The starting design is an 84-residue helical minibinder against a DUF2509 domain-containing protein from Siccibacter.

Target sequence: MNRVTGFSTIGMAMMLLLPGTLMLGSLQRQLSAHGFAVASESHAIRAFAQAEAALAWATYQRWQPDDQWQCRAAENGPGRACLRRTEKYRVMLAGQSGAEGNAITLWQAAILENGSVSATSHGWSDFCPFREVGKCTLP

Starting binder: SEEELKEFLLEKLEEIKEEVSKLGPAGVFLKQTIKRLIRKIKQGLTLENIEINLFGLKEKAKNPKIKKEFKALVEKVEEYMASQ

Backbone model:
Amino acid sequence: MNRVTGFSTIGMAMMLLLPGTLMLGSLQRQLSAHGFAVASESHAIRAFAQAEAALAWATYQRWQPDDQWQCRAAENGPGRACLRRTEKYRVMLAGQSGAEGNAITLWQAAILENGSVSATSHGWSDFCPFREVGKCTLP
Amino acid sequence: SEEELKEFLLEKLEEIKEEVSKLGPAGVFLKQTIKRLIRKIKQGLTLENIEINLFGLKEKAKNPKIKKEFKALVEKVEEYMASQ
């Protein structure tokens, strides 16, 4: 039995393990941050794709618009599409992703004839196209 | 001319996109919106909608430098449109 030998061995093991565990923790935090960045970008790409799919779906539907937003769940994805009349033959479409709390809404001006919707050229917007921001509030 | 303005905007938007890419996760949605605006300008987006989207990007940007860059682009588009 030699307590000095036993304590010295434990002390040397602790001196080797402490730097190792600190380096492992630092590496794990770097990997977690990198994984979060990749997941965040994938989530954003999917949200935009879902909103665009909802807009596309809406152009194949028939609508009876009024001055209020009318919303429907998109059948081609988890998002929804909304439509409201802006002028006699003009409507605004909104495509919204299905993500909670971080939903993306995309906007597209369109012409409505006999219930059929045709997207106008150059009518795209990633932000509220109305000067009155309250007009962009979806139900 | 409108063509020259759009070419200038595309060049500046590519520069800002690269700056935003360096922000990591905080810049992810902003980066995607910039990429989409670049694509839409190339596809013929109207100056009015370009201004709306530039203004929206300015409001969404949290980084003061990036916010100022979008503000400058908004002002350039507004100046051009006022001269028509």
């Amino acid at each position: 039995m030699n307590r000095v030998t036993g304590f010295s061995t434990i002390g040397m093991a602790m001196m080797l393990l402490l730097p190792g565990t600190l380096m492992l923790g630092s590496l794990q935090r770097q990997l977690s941050a990198h994984g979060f960045a990749v997941a965040s970008e994938s989530h954003a790409i999917r949200a935009f794709a879902q909103a665009e799919a909802a807009l596309a779906w809406a152009t194949y539907q028939r609508w009876q618009p009024d001055d209020q937003w009318q919303c429907r769940a998109a059948e081609n994805g988890p998002g929804r599409a909304c439509l409201r009349r802006t002028e006699k033959y003009r409507v605004m479409l909104a495509g919204q992703s299905g993500a909670e709390g971080n939903a993306i809404t995309l906007w597209q001006a369109a012409i409505l004839e006999n219930g059929s919707v045709s997207a106008t050229s150059h009518g795209w917007s990633d932000f509220c196209p109305f000067r009155e921001v309250g007009k962009c509030t979806l139900p | 001319s409108e063509e020259e303005l759009k070419e200038f905007l595309l060049e500046k938007l590519e520069e800002i996109k690269e700056e935003v890419s360096k922000l990591g996760p905080a810049g992810v949605f902003l980066k995607q919106t910039i990429k989409r605006l670049i694509r839409k300008i190339k596809q013929g987006l109207t100056l009015e909608n370009i201004e709306i989207n530039l203004f929206g990007l300015k409001e969404k940007a949290k980084n003061p430098k990036i916010k100022k860059e979008f503000k400058a682009l908004v002002e350039k588009v507004e100046e051009y449109m006022a001269s028509q």

The binder's helix 2 lies against a target helix, with binder F29 in a hydrophobic patch formed by target A44, A47, F48 and I104. Binder R36 forms salt bridges with target E52 and D126, while helix 3 and the turn before it meet the target's H122–P129 loop. All structures and binding effects here are computed rather than measured, so they may be mistaken.

## Mutant 1

Predicted status of F29Y, T33K and K68A: affinity diminished versus the parent sequence, currently the starting design. Y29 trades target A47 for N102, K33 hydrogen-bonds to the target's D126 backbone, and position 68 stays off the interface. Bringing a hydroxyl and a charge near hydrophobic surface may be costly, but neither is tested alone.

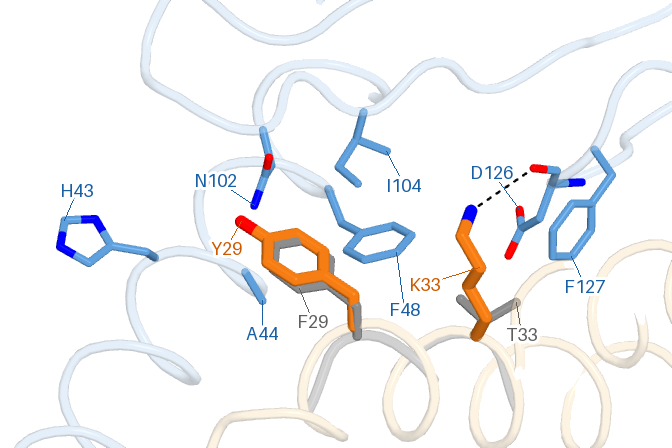
F29Y and T33K near target A44, F48, I104 and F127, with old side chains gray, new ones orange and target residues blue. Only one of the repeated predictions is pictured each time, with dashes for its possible hydrogen bonds; the text goes by what most predictions agree on, which may be fewer bonds.

## Mutant 2

Computed against the parent sequence, F29E, G44F and K60L come out strongly negative for binding. No reliable bound structure emerges. A carboxylate in the hydrophobic patch is a plausible cause, though replacing the flexible glycine beside target H122 could also matter.

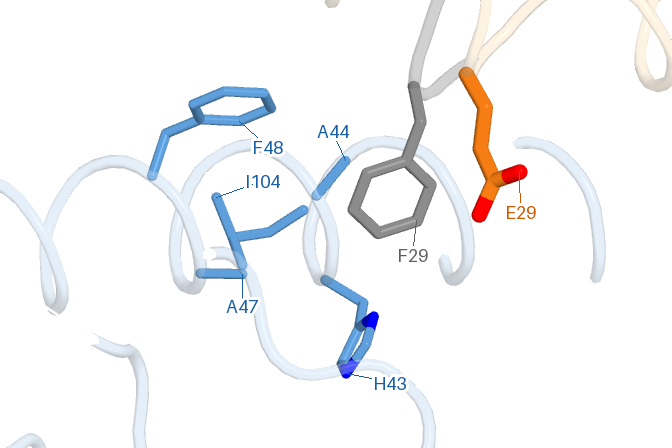
F29E laid onto the earlier pose, with target A44, A47, F48 and I104.

## Mutant 3

The model suggests that N53S leaves affinity lower than before. Binder N53 hydrogen-bonds to target S125 and the D126 backbone while resting against F127. Serine only grazes F127, and is probably too short to make those bonds.

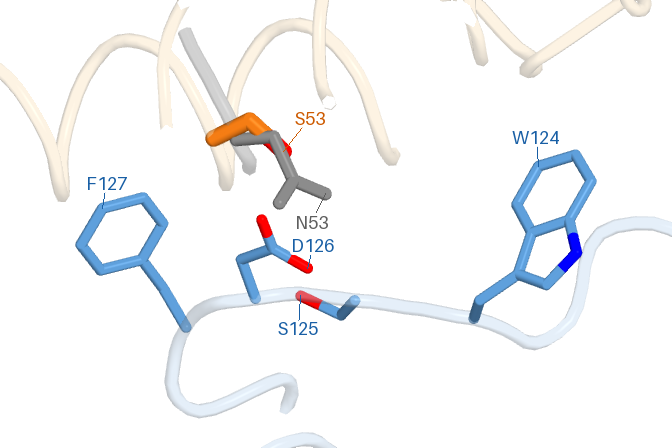
N53S beside target W124, S125, D126 and F127.

## Mutant 4

Given K40V, L45V and N53S, the mutant is expected to fall far short of the parent sequence, and its placement is uncertain. Since N53S alone costs less, the valines likely add to the damage, perhaps by shortening two side chains that cover target W124.

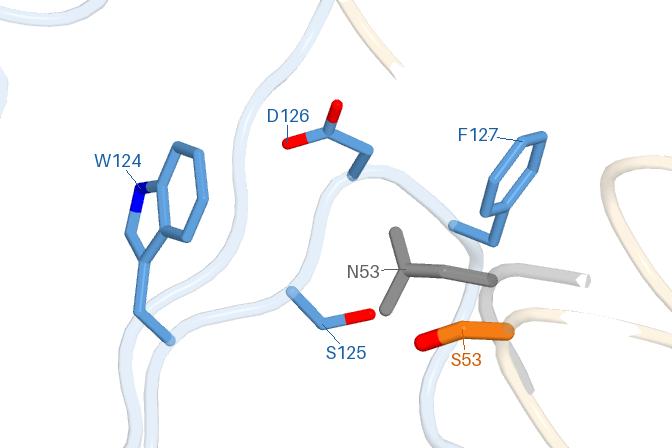
N53S in this triple mutant, with target W124 through F127.

## Mutant 5

In the calculation, Q43N appears neutral for binding. Glutamine brushes target H122 and W124, and asparagine only H122, so there seems little to lose. The parent sequence stays.

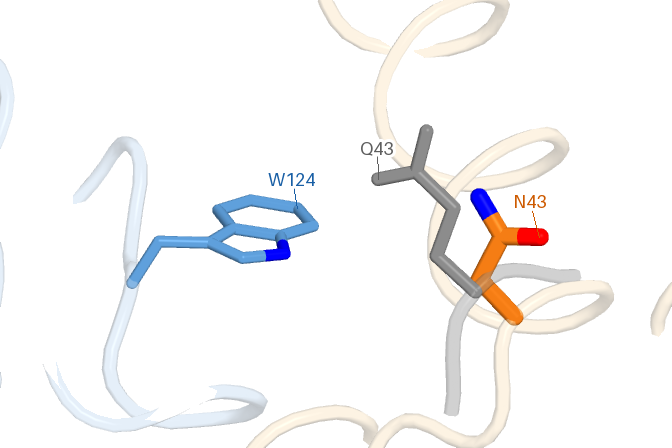
Q43N near target W124.

## Mutant 6

The K40H mutant's affinity is estimated to be close to that of the parent sequence. Histidine keeps the contact with target W124 but loses the salt bridge to D126, suggesting that this bridge is dispensable. K40 is kept.

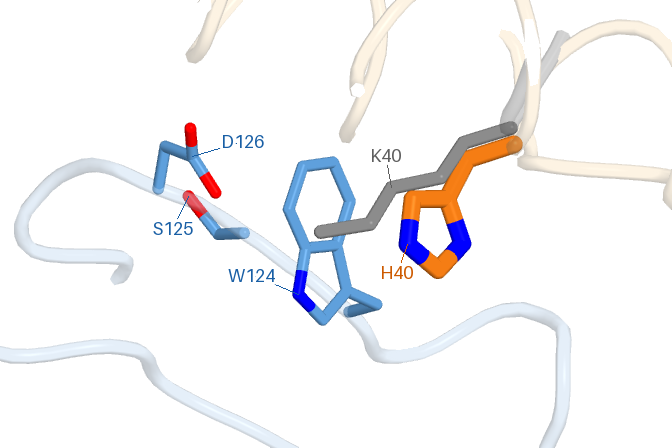
K40H with target W124, S125 and D126.

## Mutant 7

Predicted status of F29N and K40R: affinity diminished. N29 only skims target A44 and I104, while R40 stays on W124 and switches its salt bridge from D126 to E52. Losing the ring from the hydrophobic patch is the likelier cause.

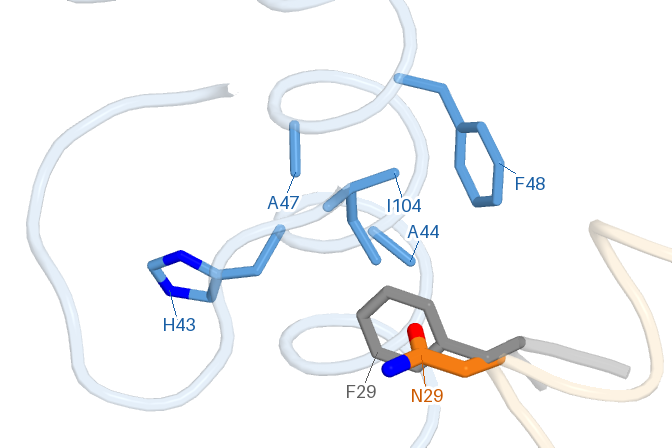
F29N facing target A44, A47, F48 and I104.

## Mutant 8

R36E, G44F and N49K compute as heavily negative for binding. The model finds no convincing arrangement. E36 would face acidic target E52 and D126, so repulsion is plausible, but the other mutations alter both residues that hydrogen-bond to target H122.

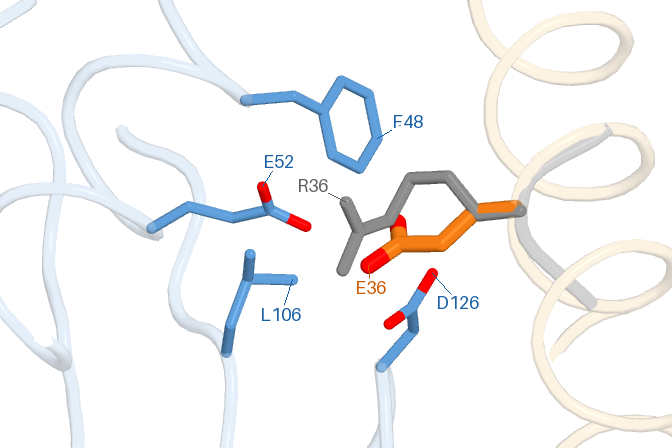
R36E laid onto the earlier pose, with target F48, E52, L106 and D126.

## Mutant 9

The model suggests that R36N, G56L and L57F leave affinity much lower, with no dependable docking. Asparagine cannot replace arginine's salt bridges, and two larger side chains may crowd target F127. These effects cannot be separated.

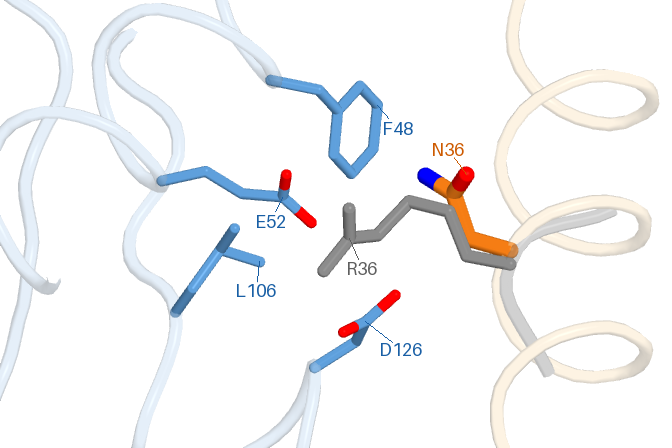
R36N laid onto the earlier pose, with target F48, E52, L106 and D126.

## Mutant 10

Given L57V, the mutant is expected to bind far more weakly than the parent sequence. Both side chains sit against target F127, so the contacts don't explain the drop. Valine's shorter reach or lower helix propensity may be responsible.

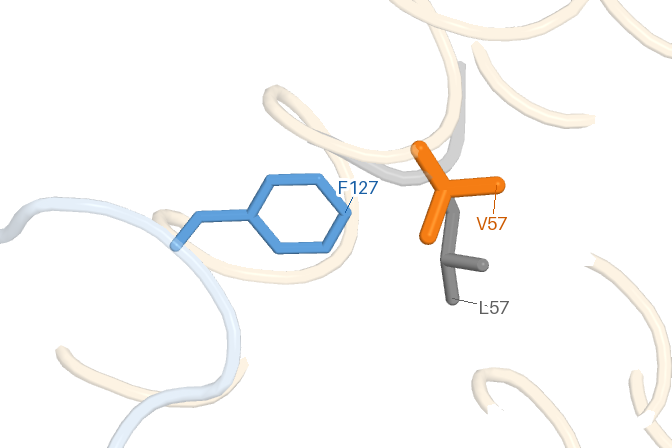
L57V against target F127.

## Mutant 11

As modelled, R39K and I52V appear neutral for binding. K39 loses the salt bridge to target E52, and V52 exchanges a firm contact with P129 for light ones along that loop. Neither original contact looks essential, and the parent sequence stands.

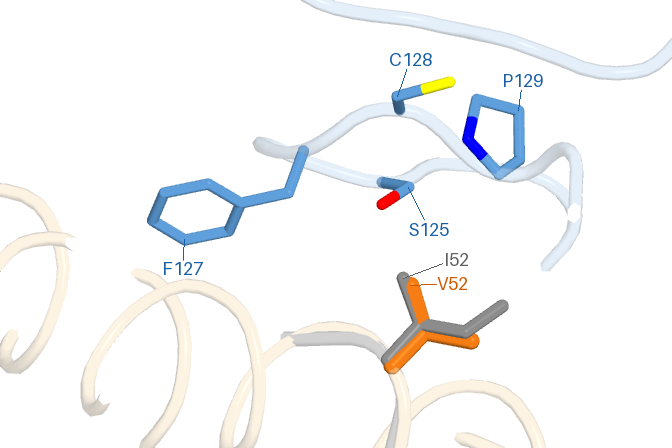
I52V near target S125, F127, C128 and P129.

## Mutant 12

The affinity of the Q32N and G44D mutant is estimated to be far below the parent sequence's. Position 32 goes from resting on target F48 to grazing it, and binder R36 loses its bridge to target E52. D44 keeps the backbone hydrogen bond to target H122 but might strain the turn, so either mutation could be responsible.

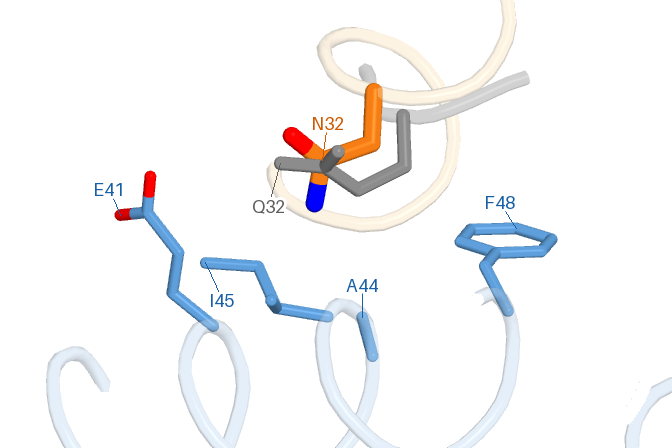
Q32N with target E41, A44, I45 and F48.

## Mutant 13

Predicted status of Q32I: affinity improved. Isoleucine keeps target F48 and adds A44, while binder F29 shifts from target A44 toward F127. A nonpolar side chain presumably suits this greasy helix face better than an amide. This becomes the parent sequence.

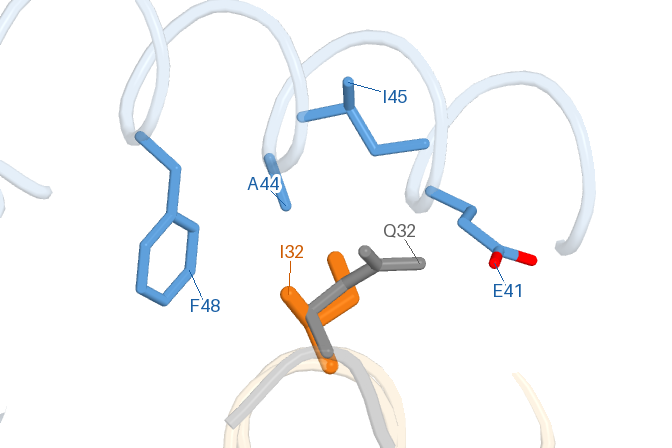
Q32I with target E41, A44, I45 and F48.

## Mutant 14

Computed against the new parent sequence, T33I, K35H and R36K are sharply negative for binding. K36 keeps both salt bridges but loses arginine's packing on target F48 and D126, hinting that charge alone is insufficient. However, I33 also trades target D126 for F48, and binder F29 loses target F127. H35 makes no lasting contact.

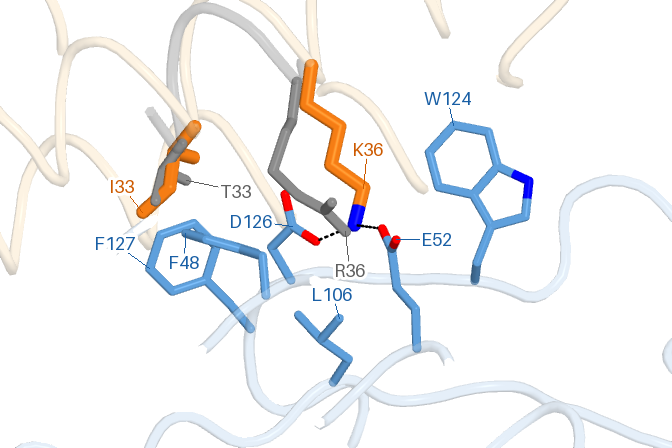
R36K and T33I with target F48, E52, D126 and F127.

## Mutant 15

The model suggests that K40P leaves affinity lower than before. Proline still meets target W124, but binder R36 loses its packing on target D126. Since histidine was tolerated here, distortion of helix 2 by proline is a reasonable guess.

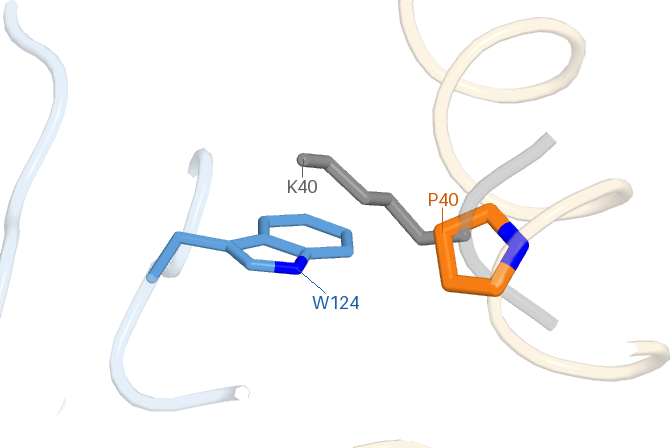
K40P beside target W124.

## Mutant 16

Given L45Q and T46P, the mutant is expected to surpass the parent sequence in binding. The two positions keep target W124 and H122 respectively, and binder N49 gains W124, while binder T33 and R36 stop packing against target D126. The contacts offer no clear explanation, though proline may stiffen the turn. Both mutations carry forward.

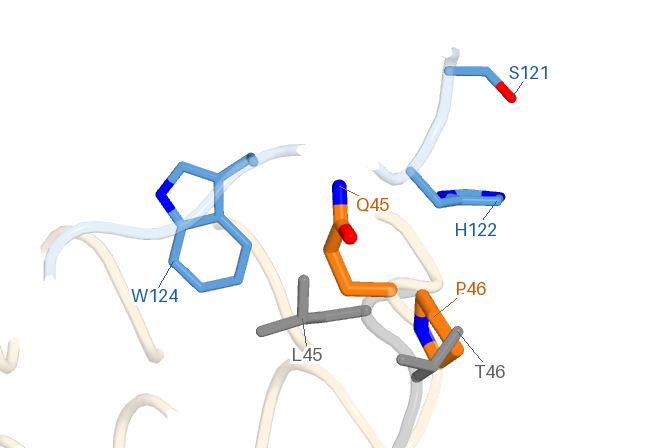
L45Q and T46P with target S121, H122 and W124.

## Mutant 17

In the prediction, K12E, T33Y and I52T appear to boost binding. Where T33 met only target F127, Y33 spans F48, D126 and F127. Binder F29 adds target H43 and N102, and binder I32 adds target I45. E12 is off the interface and T52 loosens the contact with target P129, so tyrosine linking the target's helix and loop is the likeliest contributor, though it isn't isolated. All three carry forward.

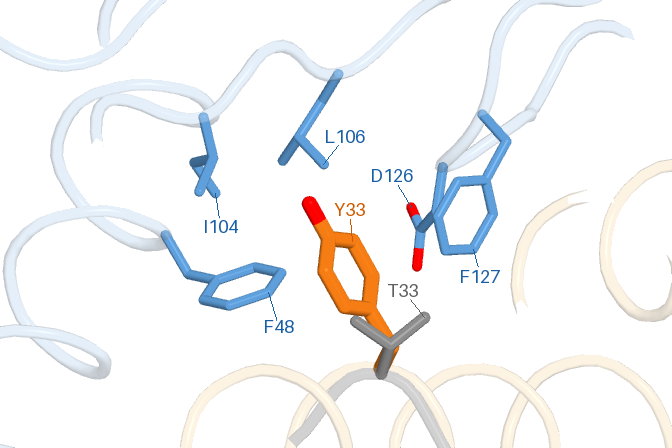
T33Y with target F48, D126 and F127.

## What this target wants

Mutant 17 is the best design overall, with a confidently modelled interface and far better predicted binding than the start. It carries K12E, Q32I, T33Y, L45Q, T46P and I52T.

Final binder: SEEELKEFLLEELEEIKEEVSKLGPAGVFLKIYIKRLIRKIKQGQPLENIETNLFGLKEKAKNPKIKKEFKALVEKVEEYMASQ

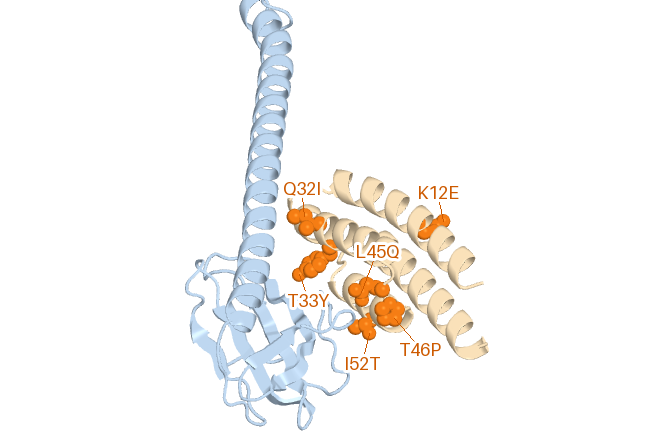
The final complex, target pale blue and binder pale orange, with side chains that differ from the start as orange spheres.

The predictions favor broad hydrophobic and aromatic coverage around target A44, F48, I104 and F127, supplied by binder F29, I32, Y33 and L57. They also favor arginine at binder position 36, pairing with target E52 and D126, and asparagine at 53, hydrogen-bonding to the target loop. Single mutations directly support I32, N53 and L57, whereas the evidence for F29, Y33 and R36 comes from combinations.

Near target H122 and W124, the favored binder turn is G44, Q45 and P46, while positions 39, 40, 43 and 52 allow some variation. The predictions argue against shortening binder residues 53 or 57 and against proline at 40. More tentatively, avoid polar replacements for F29 and any replacement of R36 or G44.